An aspartate in a loop of the divalent-cation tolerance protein CutA, from Alphaproteobacteria, sits at the centre of this site, flanked by tyrosine and leucine. The binder is a nanobody, numbered sequentially rather than by an antibody scheme. All structures here are computer models, and every binding effect is predicted from them, not measured.

Target: MTEALRLLYVTTADAEEARSIGRAAVEAGLAACANVLPAMTSIYRWQGAVEEAGEAVLILKTRAALVAAATDLIRERHSYDLPCVVALPIVGGNRGFLDWIVAETGPRDAR

Starting nanobody: QVQLQESGGGLVQAGGSLRLSCTTSGLTYGEYIISWFRQAPGEEREFVGAIGVYTGKTDYADSVKGRFTISRDNAKNTFYLQMNSLKTEDTAVYYCAAGRRRYRYDAEKMKYWGQGTQVTVSS

Structure prediction before any mutation:
Amino acid sequence: MTEALRLLYVTTADAEEARSIGRAAVEAGLAACANVLPAMTSIYRWQGAVEEAGEAVLILKTRAALVAAATDLIRERHSYDLPCVVALPIVGGNRGFLDWIVAETGPRDAR
Amino acid sequence: QVQLQESGGGLVQAGGSLRLSCTTSGLTYGEYIISWFRQAPGEEREFVGAIGVYTGKTDYADSVKGRFTISRDNAKNTFYLQMNSLKTEDTAVYYCAAGRRRYRYDAEKMKYWGQGTQVTVSS
């Protein structure tokens, strides 16, 4: 199977937000699974200064064809004014798991 | 950590204009929006409008649309409420608040509040 696959790297205010968005994405068939990393430190430039903040990370595993729809779902549900949602290529790996990503994504509602 | 302070309130005649300021510190770059609320005596806090701290996207209550404009400074740490064509029913204490974009209309969900500034519109 040569379906193009993606990780979506998403940052959230806290682990509860990451879990909520991840659950919605999996339930909608827009991701095969969601990983929540409950704590990380963001370092960024804001208003001319370098700042730090504690956040959480959400990682979704999905098909490239679903990235736009997954991004829309994340933006709608995300608490931030400008949320981080970026796609990274999955360039290979355990074939059975990659096939599983394809099998578990796509419309769950015929409508 | 997040601090907000309103200023610019006062007495103005109906039909006049007034600009309120909300000075902020501690806002995370993409996390918050700024909402303006107002409260007349004996009333609940009413949504007036909101602006994204980073994106600058604005949203307004129908009662003020076309008369009030929200903007921000270049540094994105001061937010303005320009009130034009003021009416006596605009008389209230005006508050700025910081919260999440999803809940921008909901005073009960705001995380941080200023102390308020009185606007009195006389006929």

At the start, CDR1 and CDR2 meet the target's loop at Y80, D81 and L82, and its strand residues Y44 and W46. CDR3 lies against target S79 and the neighbouring helix. Each step edits the nanobody and is compared with the best design so far.

Are Y29R in CDR1 and R100Y in CDR3 bad news for binding?

Result: No, predicted binding rises, and both are carried forward. R29 still rests on target Y44 but leaves W46. Y100 trades a hydrogen bond to target S79 for broader packing against A13, S79 and Y80. The ring may suit this patch, though the step cannot separate the two edits.

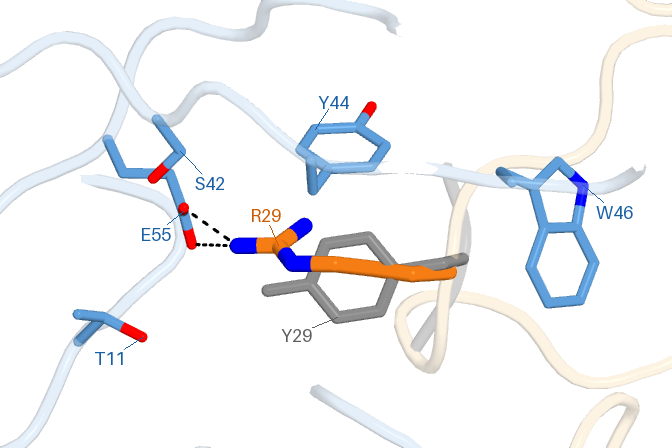
Y29R near target Y44 and W46, with the old side chain gray, the new one orange and target residues blue. Dashes in these pictures mark polar contacts in a single prediction; some don't hold up in repeat predictions, and the text doesn't count them.

Should we expect E31R in CDR1 to leave binding intact, or change it?

Result: Leave it intact, by prediction, so E31 stays. Arginine keeps the packing on target Y80 and adds a hydrogen bond to it, plus a backbone bond with D81. Why these bring no gain is unclear.

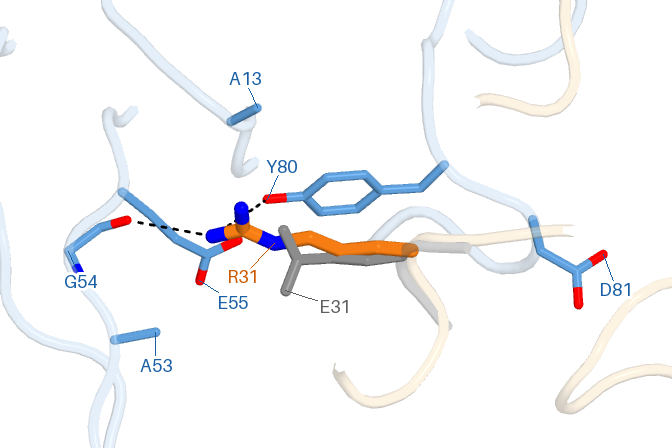
E31R near target Y80 and D81.

Do R29F and G30R in CDR1 undermine what the best design so far does well?

Result: No, the model keeps pace, but neither is adopted. F29 covers target Y44 and W46, while R30 forms a salt bridge with target E55 and packs against Y80 and L82. The binder's Y100 loses touch with Y80, which may offset the additions.

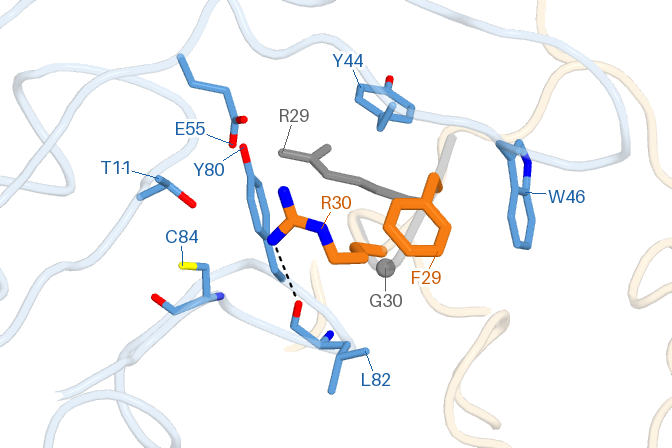
G30R and R29F near target Y44, W46, E55 and L82.

Do R29Y and Y100L spell trouble?

Result: Yes, predicted binding suffers badly, and both are discarded. R29 had rested on target Y44, and Y100 on A13, S79 and Y80. The new variant cannot be placed reliably, so no contacts explain the drop.

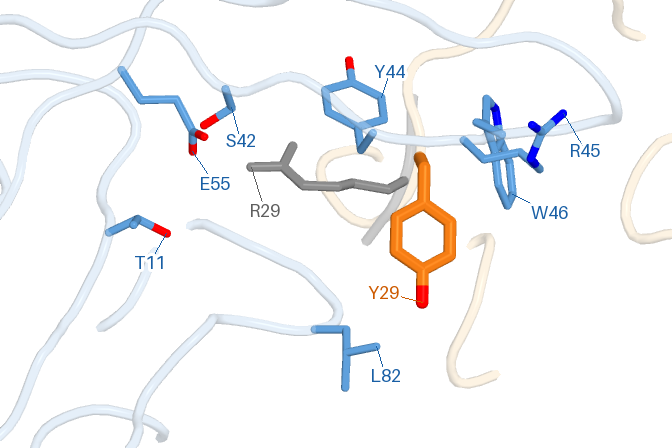
R29Y near target Y44 and W46.

Will T55P in CDR2 and R101Y in CDR3 change binding?

Result: Yes, much for the worse in the prediction, and neither stays. T55 had hydrogen-bonded to target D81, and R101 to the backbone of target R75, E76, H78 and S79. No dependable binding geometry emerges. Proline's missing backbone NH or the loss of arginine's donors could be responsible.

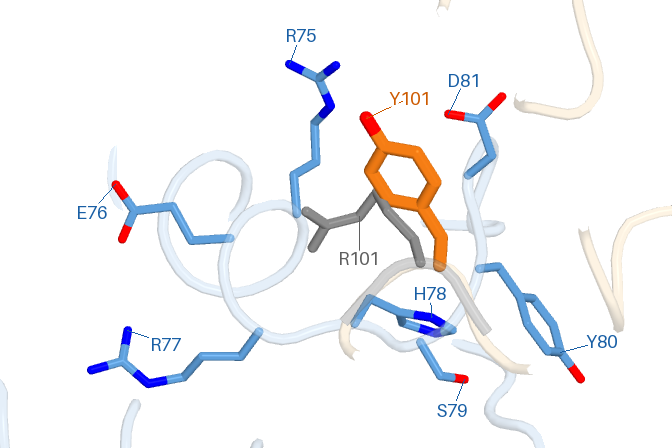
R101Y near target R75, E76, H78 and S79.

Does pairing R29F with E31R weaken the best design so far?

Result: No, the pair builds on it, improving predicted binding, and is kept. F29 adds target W46 to its packing on Y44. R31 hydrogen-bonds to target Y80 and the backbones of G54 and D81. E31R alone was neutral, so the gain seems to need the phenylalanine, by itself or in partnership.

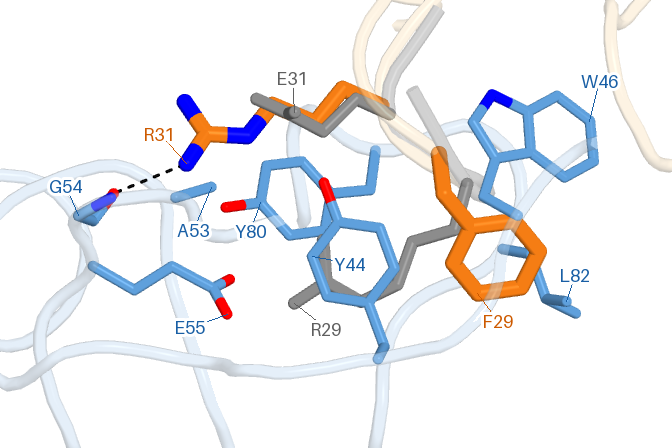
E31R and R29F near target Y44, W46, G54 and Y80.

Is T55V bad news?

Result: Yes, predicted binding falls, so T55 remains. Valine is similar in size and preserves the backbone bond to target D81 and the packing on D81 and L82. It lacks the hydroxyl, however, and that lost hydrogen bond to D81 probably explains the cost.

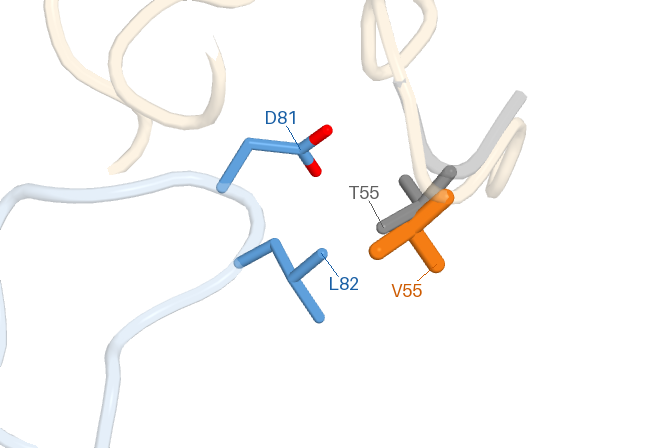
T55V near target D81 and L82.

Should we expect binding to hold or shift with T55R and the CDR3 edit R102Y?

Result: It shifts sharply for the worse in the model, and both are dropped. R55 loses threonine's bond to target D81 and its packing on L82, and brings positive charge near target R75. Y102 only grazes target E76 and S79, whereas arginine bonded to the R77 backbone. Either edit could contribute.

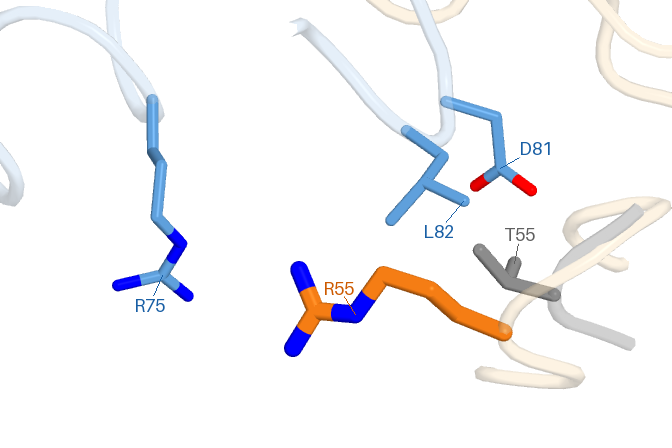
T55R near target R75, D81 and L82.

Do G30R and the CDR3 edit Y105G undercut the best design so far?

Result: No, predicted binding improves, and both go forward. R30 keeps glycine's backbone bonds with target D81 and L82, adding a salt bridge to E55, packing on L82 and another bond to its backbone. Binder Y100 loses target Y80, and R101 its bond to E76. Position 105 has no lasting target contact either way, yet G30R was neutral in an earlier pairing, so the credit remains uncertain.

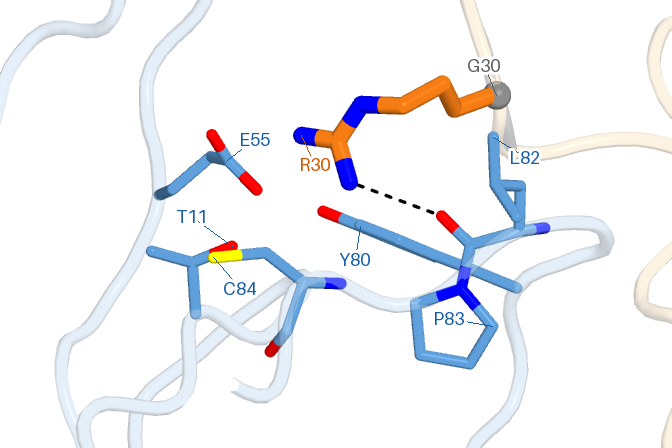
G30R near target E55, Y80 and L82.

Are R31F and the CDR2 edit G52H harmful?

Result: Yes, predicted binding drops steeply, with no trustworthy placement, and both are rejected. Phenylalanine cannot supply R31's side-chain bonds to target G54 and Y80. G52 only brushed target D81, but histidine might crowd that spot.

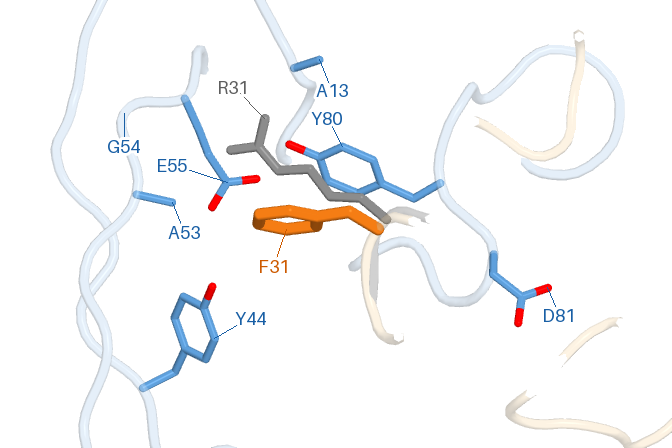
R31F near target G54, Y80 and D81.

Will R30Y preserve binding or alter it?

Result: Alter it, for the worse by prediction, so R30 stays. Tyrosine packs against target Y44, E55 and Y80, but replaces the E55 salt bridge with a hydrogen bond and loses arginine's extra bond to L82. Binder N74 gains contacts while L27 and R101 lose some. Charge pairing appears more useful here than a ring.

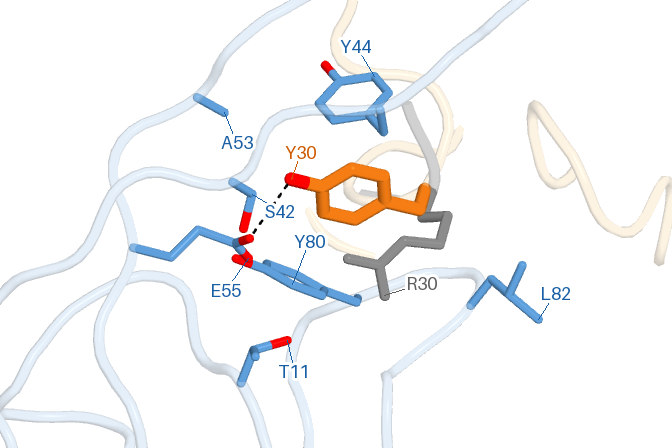
R30Y near target Y44, E55, Y80 and L82.

Do Y100K and R101Y undermine the existing interface?

Result: Yes, severely in the model, and neither is retained. K100 packs on target S79 as tyrosine did. Y101 keeps only the backbone bond with S79, giving up arginine's packing on target D81 and bonds to the R75, H78 and Y80 backbones. That suggests position 101, without proving it.

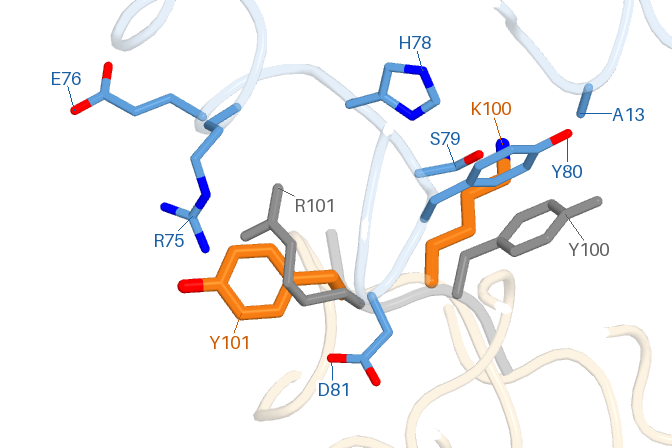
R101Y and Y100K near target R75, H78, S79 and D81.

Is I33A in CDR1 bad news?

Result: No, good news: predicted binding rises, and A33 is kept. Alanine gives up isoleucine's packing on target D81, and binder R101 exchanges three bonds to the target backbone for a salt bridge with that aspartate. Binder Y100 regains target A13, and R102 packs on H78. Removing greasy bulk plausibly lets a charged partner reach the carboxylate.

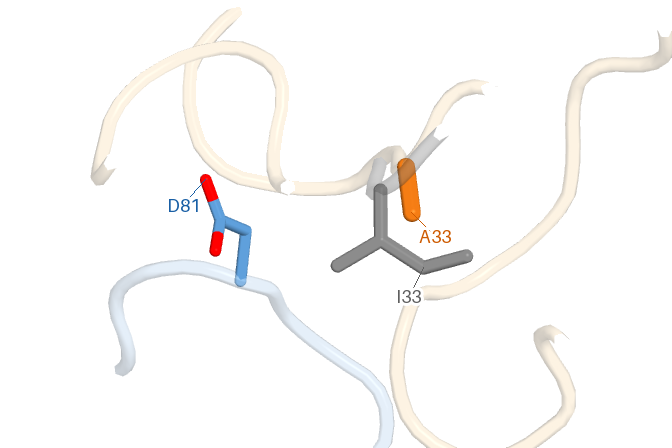
I33A near target D81.

Should we expect L27I in CDR1 and R102K to move binding?

Result: No, it is predicted to hold, and the best design so far is unchanged. Position 27 bonds to target W46 through backbone, which isoleucine preserves. K102 loses a bond to the target's E76 backbone but retains the contacts with R77, H78 and S79, so lysine seems an adequate substitute.

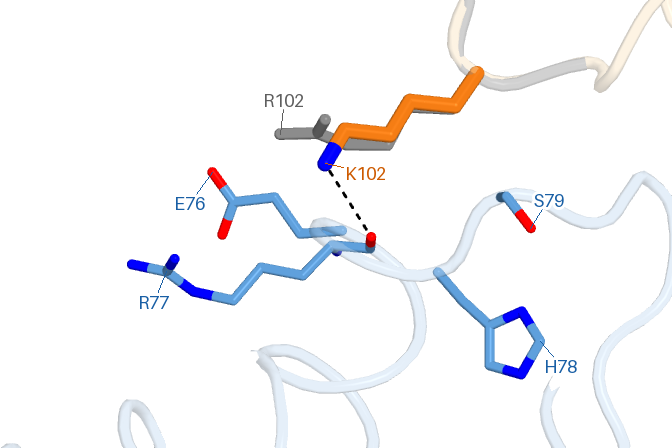
R102K near target E76, R77, H78 and S79.

Does Y100L erode what the best design so far achieves?

Result: Yes, predicted binding weakens, and Y100 stays. Leucine touches target S79 but misses A13, suggesting that the longer, flat ring spans this patch better.

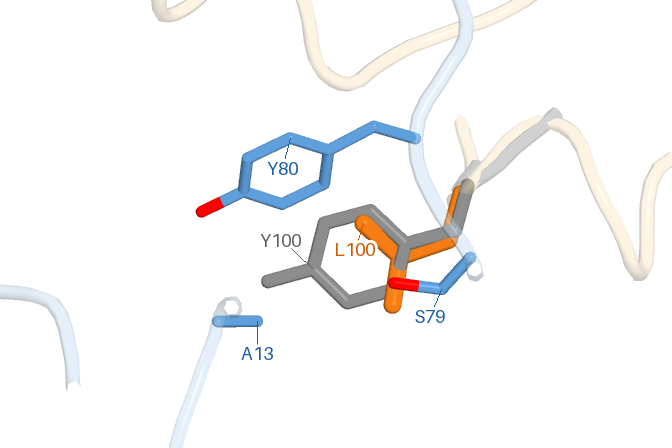
Y100L near target A13, S79 and Y80.

Are R31P and G52A a problem?

Result: Yes, a large one for predicted binding, and both are set aside. The model finds no convincing arrangement. Proline lacks both a backbone NH and the side chain that bonded to target G54 and Y80, while even alanine might crowd target D81.

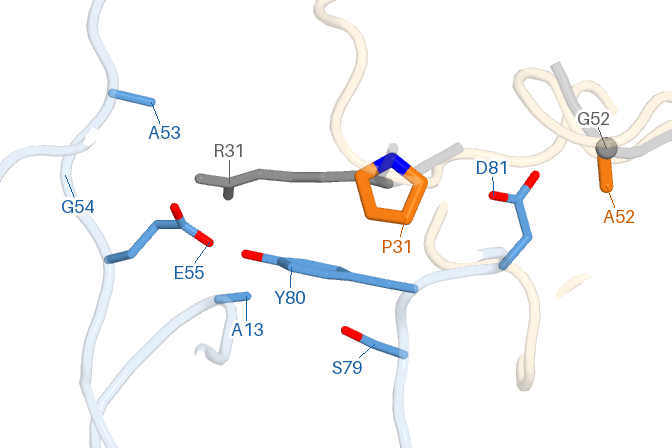
R31P and G52A near target G54, Y80 and D81.

Will F29Y and R31N leave binding as it is, or change it?

Result: Change it, with a large predicted loss, so neither stays. Y29 touches target W46 but leaves Y44. N31 still packs on target Y80 but, perhaps being too short, bonds to neither it nor G54. Binder R30 also loses a bond to target L82.

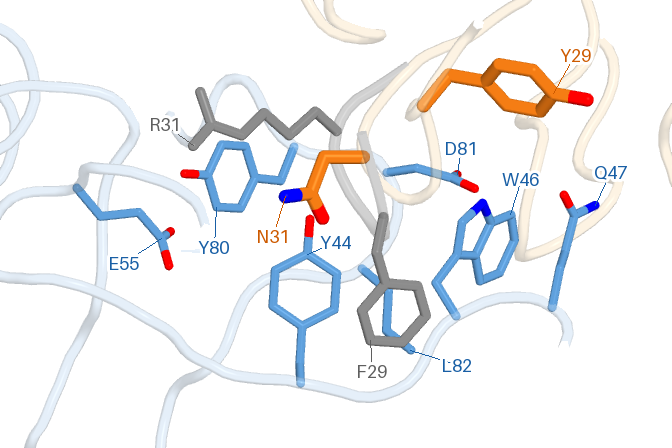
R31N and F29Y near target Y44, W46, Y80 and D81.

Does R31H alone undermine the best design so far?

Result: Yes, predicted binding falls a long way, and R31 remains. Histidine packs on target Y80 and L82 without arginine's bonds to G54 and Y80. CDR1 seems to shift: F29 leaves target Y44 and W46 for A53, T28 gains contacts, and R30 loses its salt bridge to target E55. R31 may therefore hold its neighbours in place.

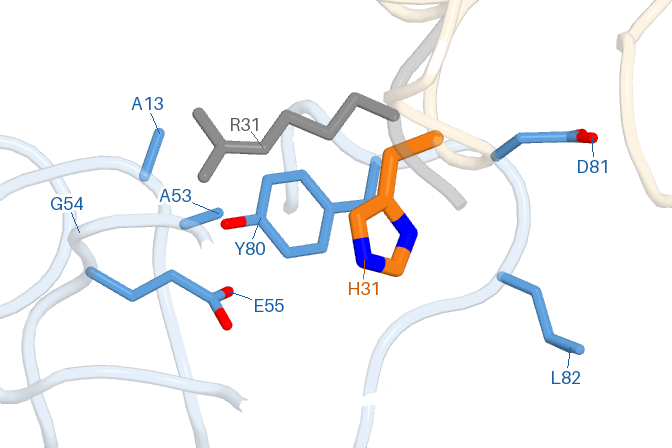
R31H near target G54, E55, Y80 and L82.

Is returning to two starting residues, with F29Y and Y100R, bad news?

Result: Yes, predicted binding suffers greatly, and both are declined. Y29 still packs on target Y44 and W46, while R100 keeps S79 but loses A13. That echoes Y100L, though one lost contact hardly explains so large a drop.

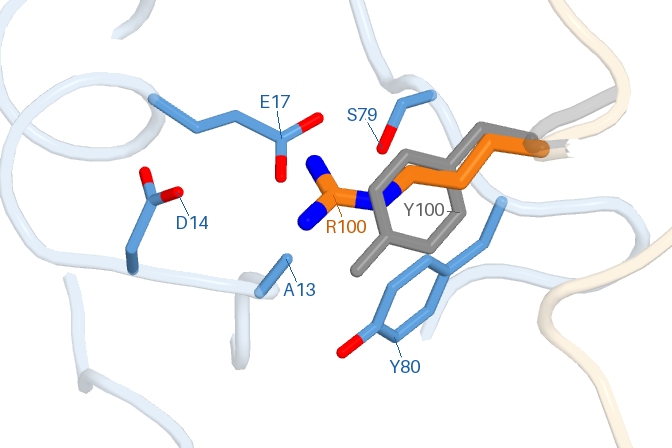
Y100R near target A13, S79 and Y80.

The best design overall carries Y29F, G30R, E31R, I33A, R100Y and Y105G. It has a confidently modelled interface and is predicted to bind far better than the start.

Final nanobody: QVQLQESGGGLVQAGGSLRLSCTTSGLTFRRYAISWFRQAPGEEREFVGAIGVYTGKTDYADSVKGRFTISRDNAKNTFYLQMNSLKTEDTAVYYCAAGYRRYRGDAEKMKYWGQGTQVTVSS

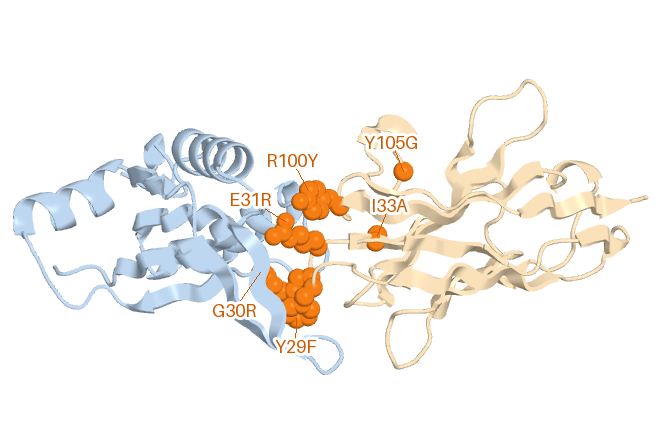
The final complex, with the target pale blue, the binder pale orange and side chains that differ from the start as orange spheres.

The predictions favor a binder that surrounds target D81 with polar partners: backbone bonds from CDR1 and CDR2, a threonine hydroxyl at 55 and arginine at 101, with a small residue at 33 apparently leaving room. They favor arginine at 30 to pair with target E55, and at 31 to reach target G54 and Y80. Aromatic rings suit the flanks, with phenylalanine at 29 against target Y44 and W46, and tyrosine at 100 across target A13 and S79. At 102, a long basic side chain fits along target R77 to S79.

The models argue against rings or shorter residues in place of the CDR1 arginines, losing the hydroxyl at 55 and giving up the ring at 100. Enlarging G52, introducing proline at 31 or 55, putting tyrosine at 101 or 102 and adding positive charge near target R75 also look risky, although each appears only alongside another edit.